A nanobody against an Apea-like HEPN domain

The target was an Apea-like HEPN domain-containing protein from Pseudomonadota, possibly represented by a single domain. Its site was a largely helical surface where charged side chains lay among hydrophobic ones. Target and binder were modeled together, so every structure and binding outcome here is a prediction, not a measurement.

Target sequence: MVFPHVPLPEQLTYEFLGTFARCEYALKCSGFAKGGQKSVEADWDKFAIDIAWHFSRVKAEDFKECVEYLLREPPRKQVLRDGHIEWQESAPDANLPRSQQTLLMVRRVRNNLFHGAKVWSPERSADRDRDVRLVSSALIVIKGCVALREGVQDAFRFGIF

Starting nanobody sequence: EVQLVESGGGLVQPGGSLRLSCTASGMISSLSIMGWYRQAPGNQRELAATIIGKSFADYADSVKGRFTISRDKNTVYLQMNSLKPEDTAVYYCHLNRLGRSGREENYWGQGTQVTVSS

Predicted structure:
Amino acid sequence: MVFPHVPLPEQLTYEFLGTFARCEYALKCSGFAKGGQKSVEADWDKFAIDIAWHFSRVKAEDFKECVEYLLREPPRKQVLRDGHIEWQESAPDANLPRSQQTLLMVRRVRNNLFHGAKVWSPERSADRDRDVRLVSSALIVIKGCVALREGVQDAFRFGIF
Amino acid sequence: EVQLVESGGGLVQPGGSLRLSCTASGMISSLSIMGWYRQAPGNQRELAATIIGKSFADYADSVKGRFTISRDKNTVYLQMNSLKPEDTAVYYCHLNRLGRSGREENYWGQGTQVTVSS
Repeated sequence: MVFPHVPLPEQLTYEFLGTFARCEYALKCSGFAKGGQKSVEADWDKFAIDIAWHFSRVKAEDFKECVEYLLREPPRKQVLRDGHIEWQESAPDANLPRSQQTLLMVRRVRNNLFHGAKVWSPERSADRDRDVRLVSSALIVIKGCVALREGVQDAFRFGIF
Repeated sequence: EVQLVESGGGLVQPGGSLRLSCTASGMISSLSIMGWYRQAPGNQRELAATIIGKSFADYADSVKGRFTISRDKNTVYLQMNSLKPEDTAVYYCHLNRLGRSGREENYWGQGTQVTVSS
């Protein structure tokens, strides 16, 4: 769902948020869940580790380009400093598998869009092309990752309207 | 280096149609953003339409429903219908791509005049 103050194509934003949400459900249904008797969350890190070998061997050029973009030019991290929201450069931990680094950045794209969508780059109020590229890259990556695990892919394909 | 070759401009009456095309030389990818900006006399250049890859188009409010952008490989098209005098402008093809270093590179066409006049 796209709010009017987000300067992104509505279809792209809708598809990314919907795909992300559907992926979380699929992870929970496919053995990539954490939590307890009162709550359950998608275990993105477990999923990222599980697919790491296949992730590193994906041949599709658009997938590889999107991964490289997200890691070389990661989305800024929204932080709280002295009671104010600020945006910080924060690369993922280089010691993690690339699949995990990349999916952390995909989750950051979702969080930035969902929790502070109109201020992704405070210094560049008209950086539309950067934002479009980030969201498009995250979408391509998450779809590619889902396809690497048959059980997740099957769960993902149910009933999306 | 990328070159953009534009065509399709001209003079048309109100309510008429034109189709612009722009072909990029060299390698462009699914992360490349192509589109059209326009500049009327005395105004700043403004976005008319963009598309990333082949899938996600976006339009300025002033042209929604009348203009359609599409892309086939290295060529982007702008179908302009129900043209109005306020659409009169120089239309510039634009490419924003990632270079080898991962930095954004911006390329502009030379512009093509669209004139909507009776």

Residues are numbered sequentially along each chain, not by an antibody scheme. The starting nanobody used all three binding loops. In CDR1, S29 hydrogen-bonded to target E65, L31 lay against target E65, C66 and R133, and I33 covered target D129 and V132. In CDR2, I52 also met target V132, F56 rested on target Q11, L12, E15 and L139, and T50 and D58 engaged target R128. In CDR3, N96, L98 and E104 converged on target R133. This design was the first lead, and each trial applied its swaps to the current lead.

The first trial put I52→K, R97→I and E104→D on the binder, and predicted binding fell far below that of the current lead. No reliable complex emerged. Lysine placed a charge where I52 had touched the hydrophobic target V132, while aspartate shortened the side chain that formed a salt bridge with target R133. Either could have been costly, and although R97 had only grazed the target, its swap could not be cleared. The swaps were dropped.

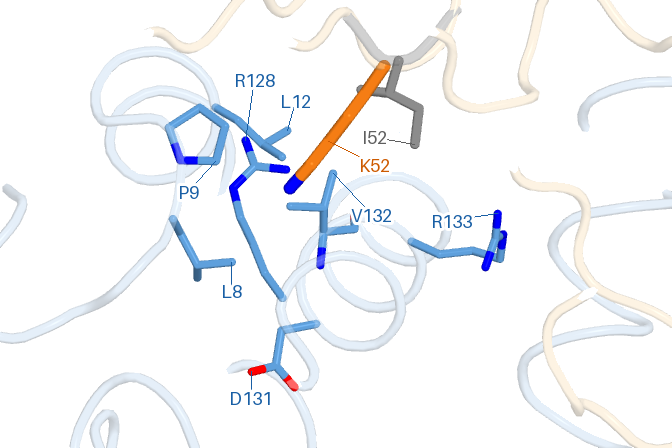
I52→K overlaid on the earlier pose near target L12, V132 and R133, with the old side chain gray, the new one orange and target residues blue. These views use one predicted model apiece and draw its polar contacts as dashes; the discussion ignores those that don't recur across predictions.

In the second trial, L31→A and I33→V, placed in the current lead, seemed strongly unfavorable to modeled binding. The variant could not be positioned with confidence. Both swaps kept a nonpolar side chain but removed carbon, suggesting that CDR1 needed enough bulk to reach target C66, V132 and their neighbors. The lead was unchanged.

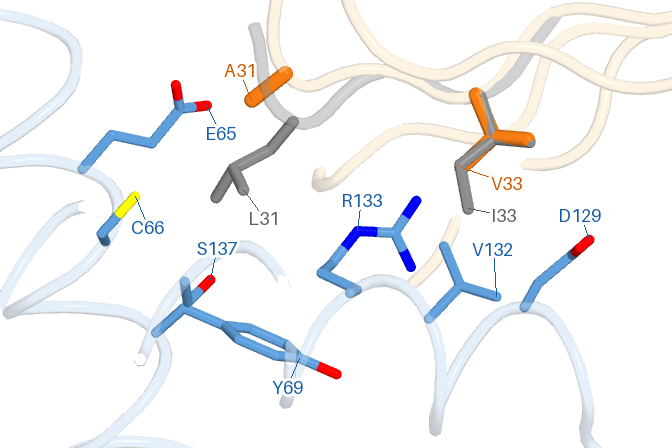
L31→A and I33→V overlaid on the earlier pose near target E65, C66, D129, V132 and R133.

Introduced in the third trial, L31→S and L98→E gave a weaker predicted affinity. The leucines had both leaned on target R133, with L98 also against target Y69. Their polar replacements appeared in a different pose, with a backbone hydrogen bond between S31 and target H54, and E98 against target W53. The lost hydrophobic surface had probably helped hold the original pose, and the variant was set aside.

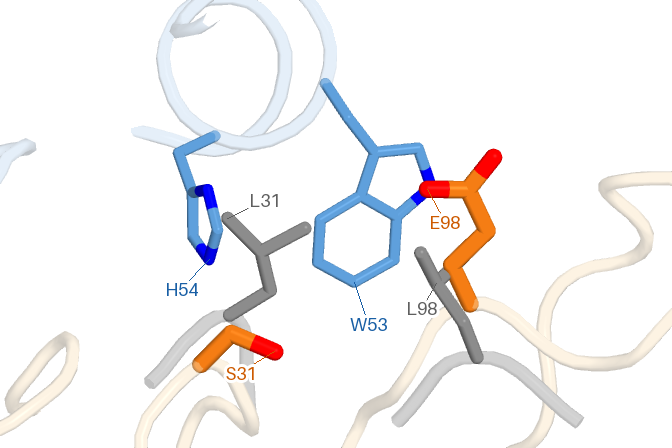
L31→S and L98→E near target W53 and H54, with the old binder overlaid on the new pose.

The affinity of the fourth variant, T50→Y with N96→R, was estimated to be much lower than that of the current lead. T50 had hydrogen-bonded to target R128, and N96 to both target D129 and R133. A compact amide can donate to an acid and accept from an arginine, whereas the new arginine could only donate and brought positive charge near R133. Crowding by the tyrosine was also possible, but there was no dependable pose to check. Neither swap was kept.

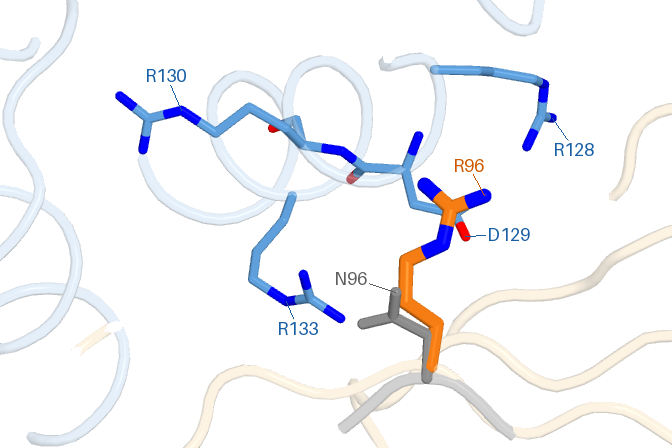
N96→R overlaid on the earlier pose near target R128, D129, R130 and R133.

With S30→T, L31→P and L98→G on the binder in the fifth trial, computed binding dropped steeply. S30 had made little contact, so the leucines were the likelier losses. Proline restricts the backbone and glycine loosens it, and neither offers leucine's reach toward the target. The variant had no convincing pose and was discarded.

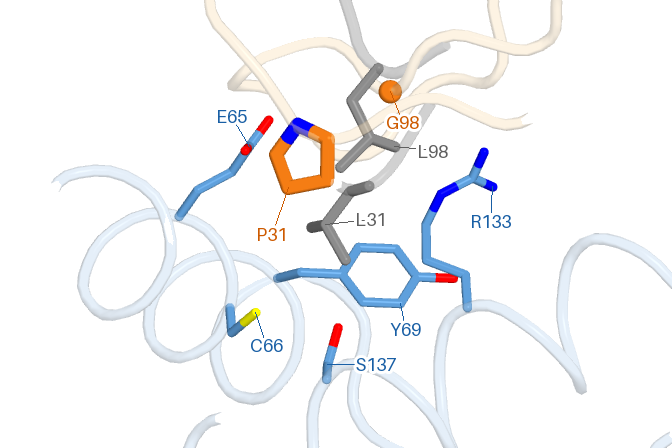
L31→P and L98→G overlaid on the earlier pose near target C66, Y69 and R133.

The sixth trial's F56→R, D58→E and S101→P appeared highly unfavorable to predicted binding. Arginine replaced a ring that had covered target L12 and L139, glutamate lengthened the acid paired with target R128, and proline constrained a backbone that had hydrogen-bonded to target R72. Each was a plausible cause, and the pose was too uncertain to distinguish them. The lead stood.

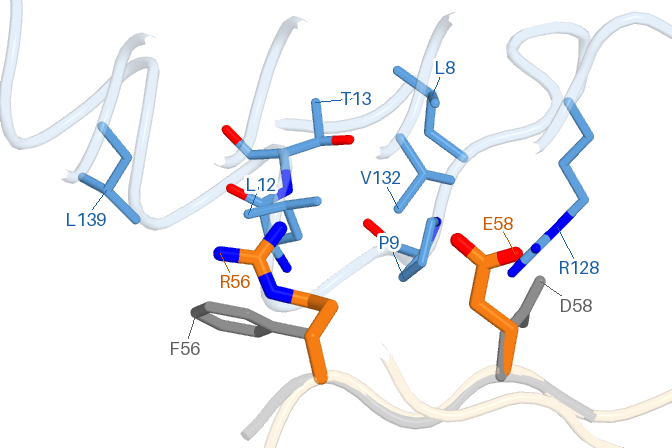
F56→R and D58→E overlaid on the earlier pose near target P9, L12, R128 and L139.

Introduced in the seventh trial, S30→W, I33→K and N96→R severely compromised the expected affinity. Both new positive charges replaced residues that had touched target D129, but that acid lay between target R128 and R133, which may have repelled them. Tryptophan also added considerable bulk to CDR1. No trustworthy complex resulted, and the swaps were dropped.

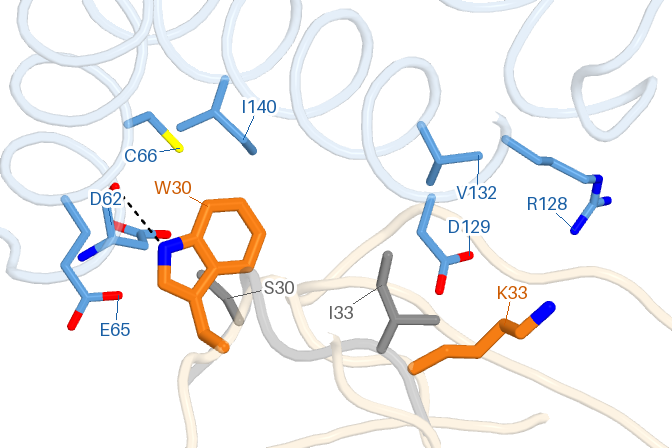
S30→W and I33→K with target D62, E65, D129, V132 and I140.

The eighth variant, carrying L31→V, I52→T and E104→I, was estimated to bind far more weakly than the current lead. Its placement was unresolved. The swaps shortened L31, made the neighbor of target V132 smaller and more polar, and removed the charge paired with target R133, so several losses may have added up. None was retained.

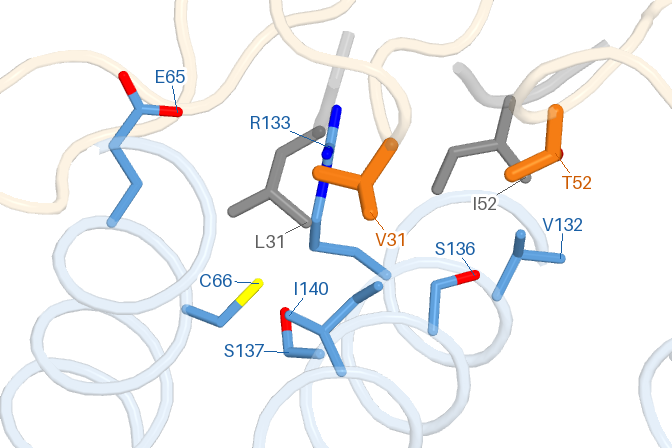
L31→V and I52→T with target E65, C66, V132 and R133.

The ninth trial put F56→Y, R100→K and R103→K on the binder, and predicted binding rose. Y56 kept a ring against target Q11 and L12 and added a hydrogen bond to target E15, though it lost the contact with target L139 in this model. K100 only brushed target R72, where R100 had made a backbone hydrogen bond, and position 103 had no stable contact before or after. The tyrosine hydroxyl was the most evident explanation, but it was not tested alone. This variant became the current lead.

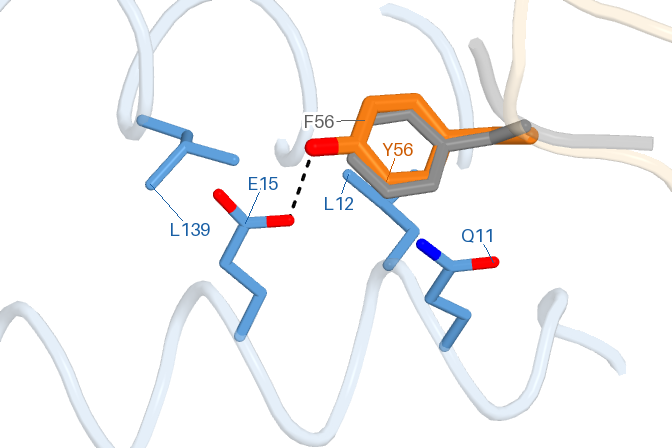
F56→Y with target Q11, L12, E15 and L139.

Placed in that lead in the tenth trial, S30→I and G102→H seemed favorable to modeled binding. Both old residues had scarcely reached the target. I30 now lay against target D62 and I140, and H102 against target E68 and R72. Filling out lightly used positions probably added contact surface, and both swaps were carried forward.

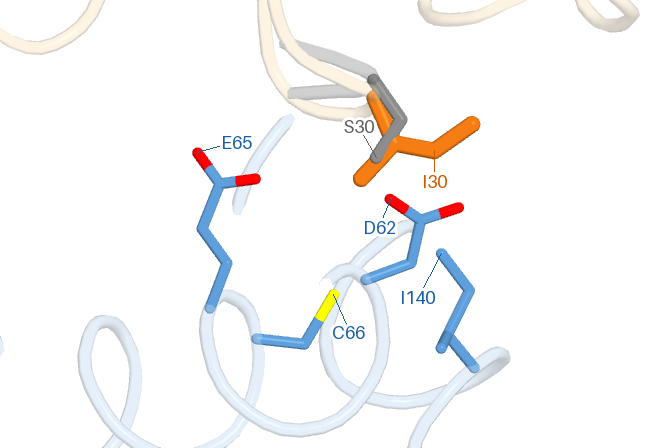
S30→I with target D62, E65, C66 and I140.

Introduced in the eleventh trial, S29→D, I30→V and L31→S gave a greatly reduced predicted affinity. D29 set a negative charge beside target E65 in place of a hydrogen bond. V30 no longer reached target I140, and S31 kept the backbone hydrogen bond to target R133 but none of the leucine's packing. Binder N96 also lost its bond to target D129. New contacts from binder Y37 to target S125 and binder E104 to target Y69 apparently did not compensate, and the lead was retained.

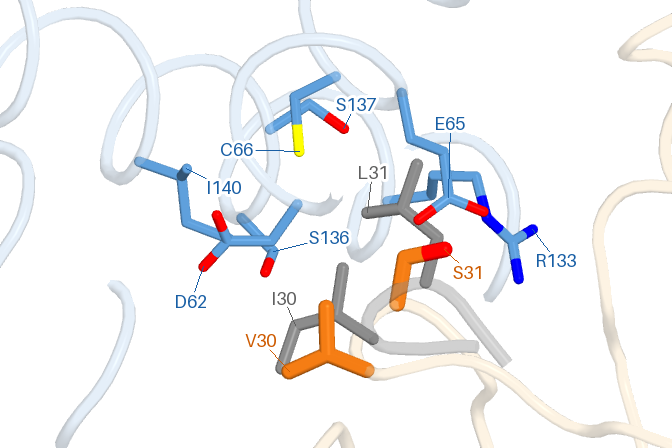
L31→S and I30→V with target D62, E65, C66, R133 and I140.

The affinity of the twelfth variant, with S29→G, Y56→F and L98→I, was estimated to be lower than that of the current lead. F56 and I98 preserved their predecessors' packing, but the hydrogen bonds from S29 to target E65 and from Y56 to target E15 disappeared. Binder I30 and L31 gained backbone bonds to target E65, while N96 let go of target D129 and H102 of target E68. The result was consistent with useful hydroxyls at positions 29 and 56, without isolating either. The swaps were not kept.

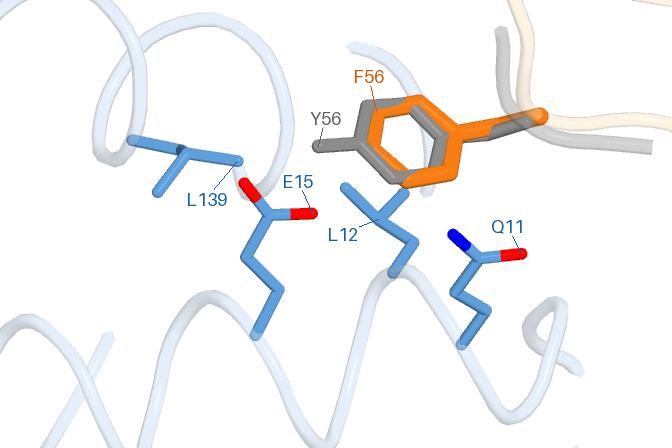
Y56→F with target Q11, L12, E15 and L139.

With I33→Y and Y56→L on the binder in the thirteenth trial, computed binding went sharply down. Tyrosine may have been too large for the space beside target D129, and leucine could supply neither a flat ring nor a hydrogen bond to target E15. The variant had no well-defined pose, and the lead remained.

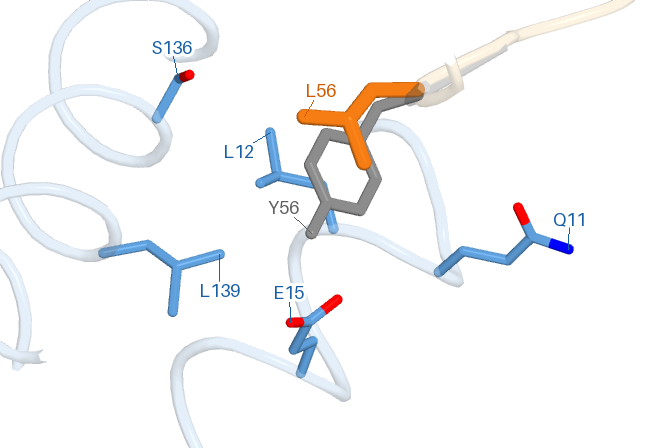
Y56→L overlaid on the earlier pose near target Q11, L12, E15 and L139.

In the fourteenth trial, D58→Y, H102→G and N106→H appeared favorable to predicted binding. D58 had touched target P9 and formed a salt bridge with target R128. Y58 instead spread across target P7, L8, P9 and R128, a plausible gain because aromatic rings sit well against proline and arginine. The return to G102 gave up the histidine's packing, and position 106 had no persistent contact in either form. Binder I33 and I52 gained packing against target R133 as L31 lost it. All three swaps entered the current lead, their individual effects unresolved.

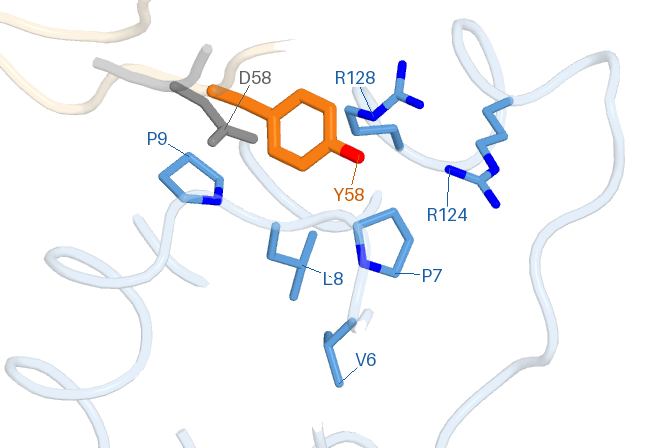
D58→Y with target P7, L8, P9 and R128.

Introduced in the fifteenth trial, I52→L, N96→L and L98→I gave a much poorer expected affinity. No credible pose was found. Leucine at 96 could not reproduce the amide's hydrogen bonds to target D129 and R133, while the other swaps altered side-chain branching against target V132, Y69 and R133. I98 had kept its contacts in the twelfth trial, which pointed tentatively to positions 96 and 52. The variant was discarded.

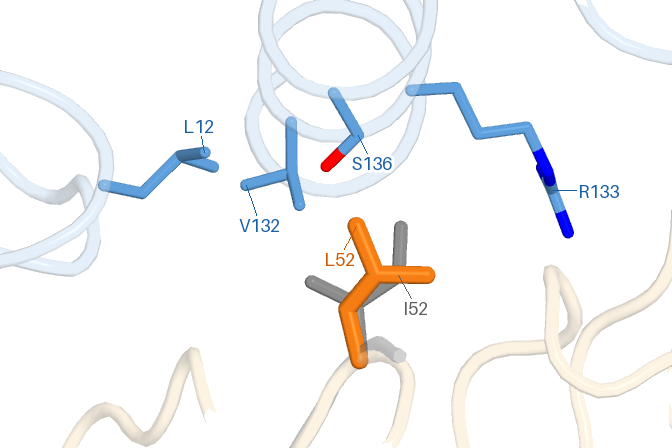
I52→L overlaid on the earlier pose near target L12, V132, R133 and S136.

The best design overall came from the fourteenth trial. It differed from the start by S30→I, F56→Y, D58→Y, R100→K, R103→K and N106→H, had a confidently modeled interface, and was predicted to bind far better.

Final sequence: EVQLVESGGGLVQPGGSLRLSCTASGMISILSIMGWYRQAPGNQRELAATIIGKSYAYYADSVKGRFTISRDKNTVYLQMNSLKPEDTAVYYCHLNRLGKSGKEEHYWGQGTQVTVSS

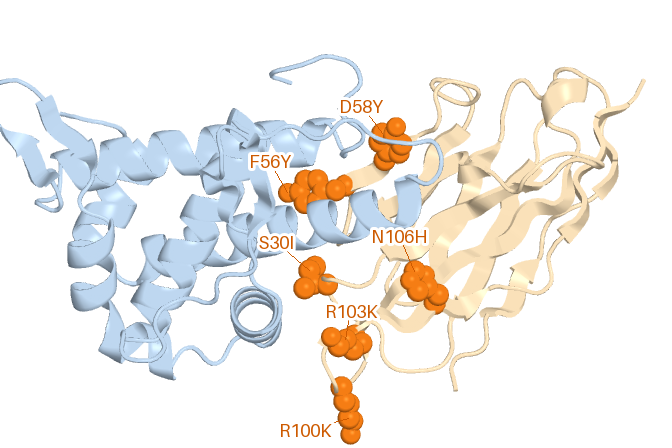
The whole final complex, with the target pale blue, the binder pale orange and side chains that differ from the start as orange spheres.

Taken together, the predictions favored a binder that surrounded target R133 and its neighbors with full-sized aliphatic side chains at L31, I33, I52 and L98, a compact amide at N96 bridging target D129 and R133, and a salt bridge from E104. Around that core they favored serine at 29 beside target E65, isoleucine at 30 reaching target I140, a tyrosine at 56 bonded to target E15, and another at 58 against the target's P7 to P9 loop. Binder positions 100, 102, 103 and 106 carried little of the final interface. Because swaps always came in groups, each preference remained an inference. The combinations to avoid were those that shrank the aliphatic core or made it polar, put a charge or a large ring at 33, replaced N96, removed the ring at 56, or set an acid beside target E65.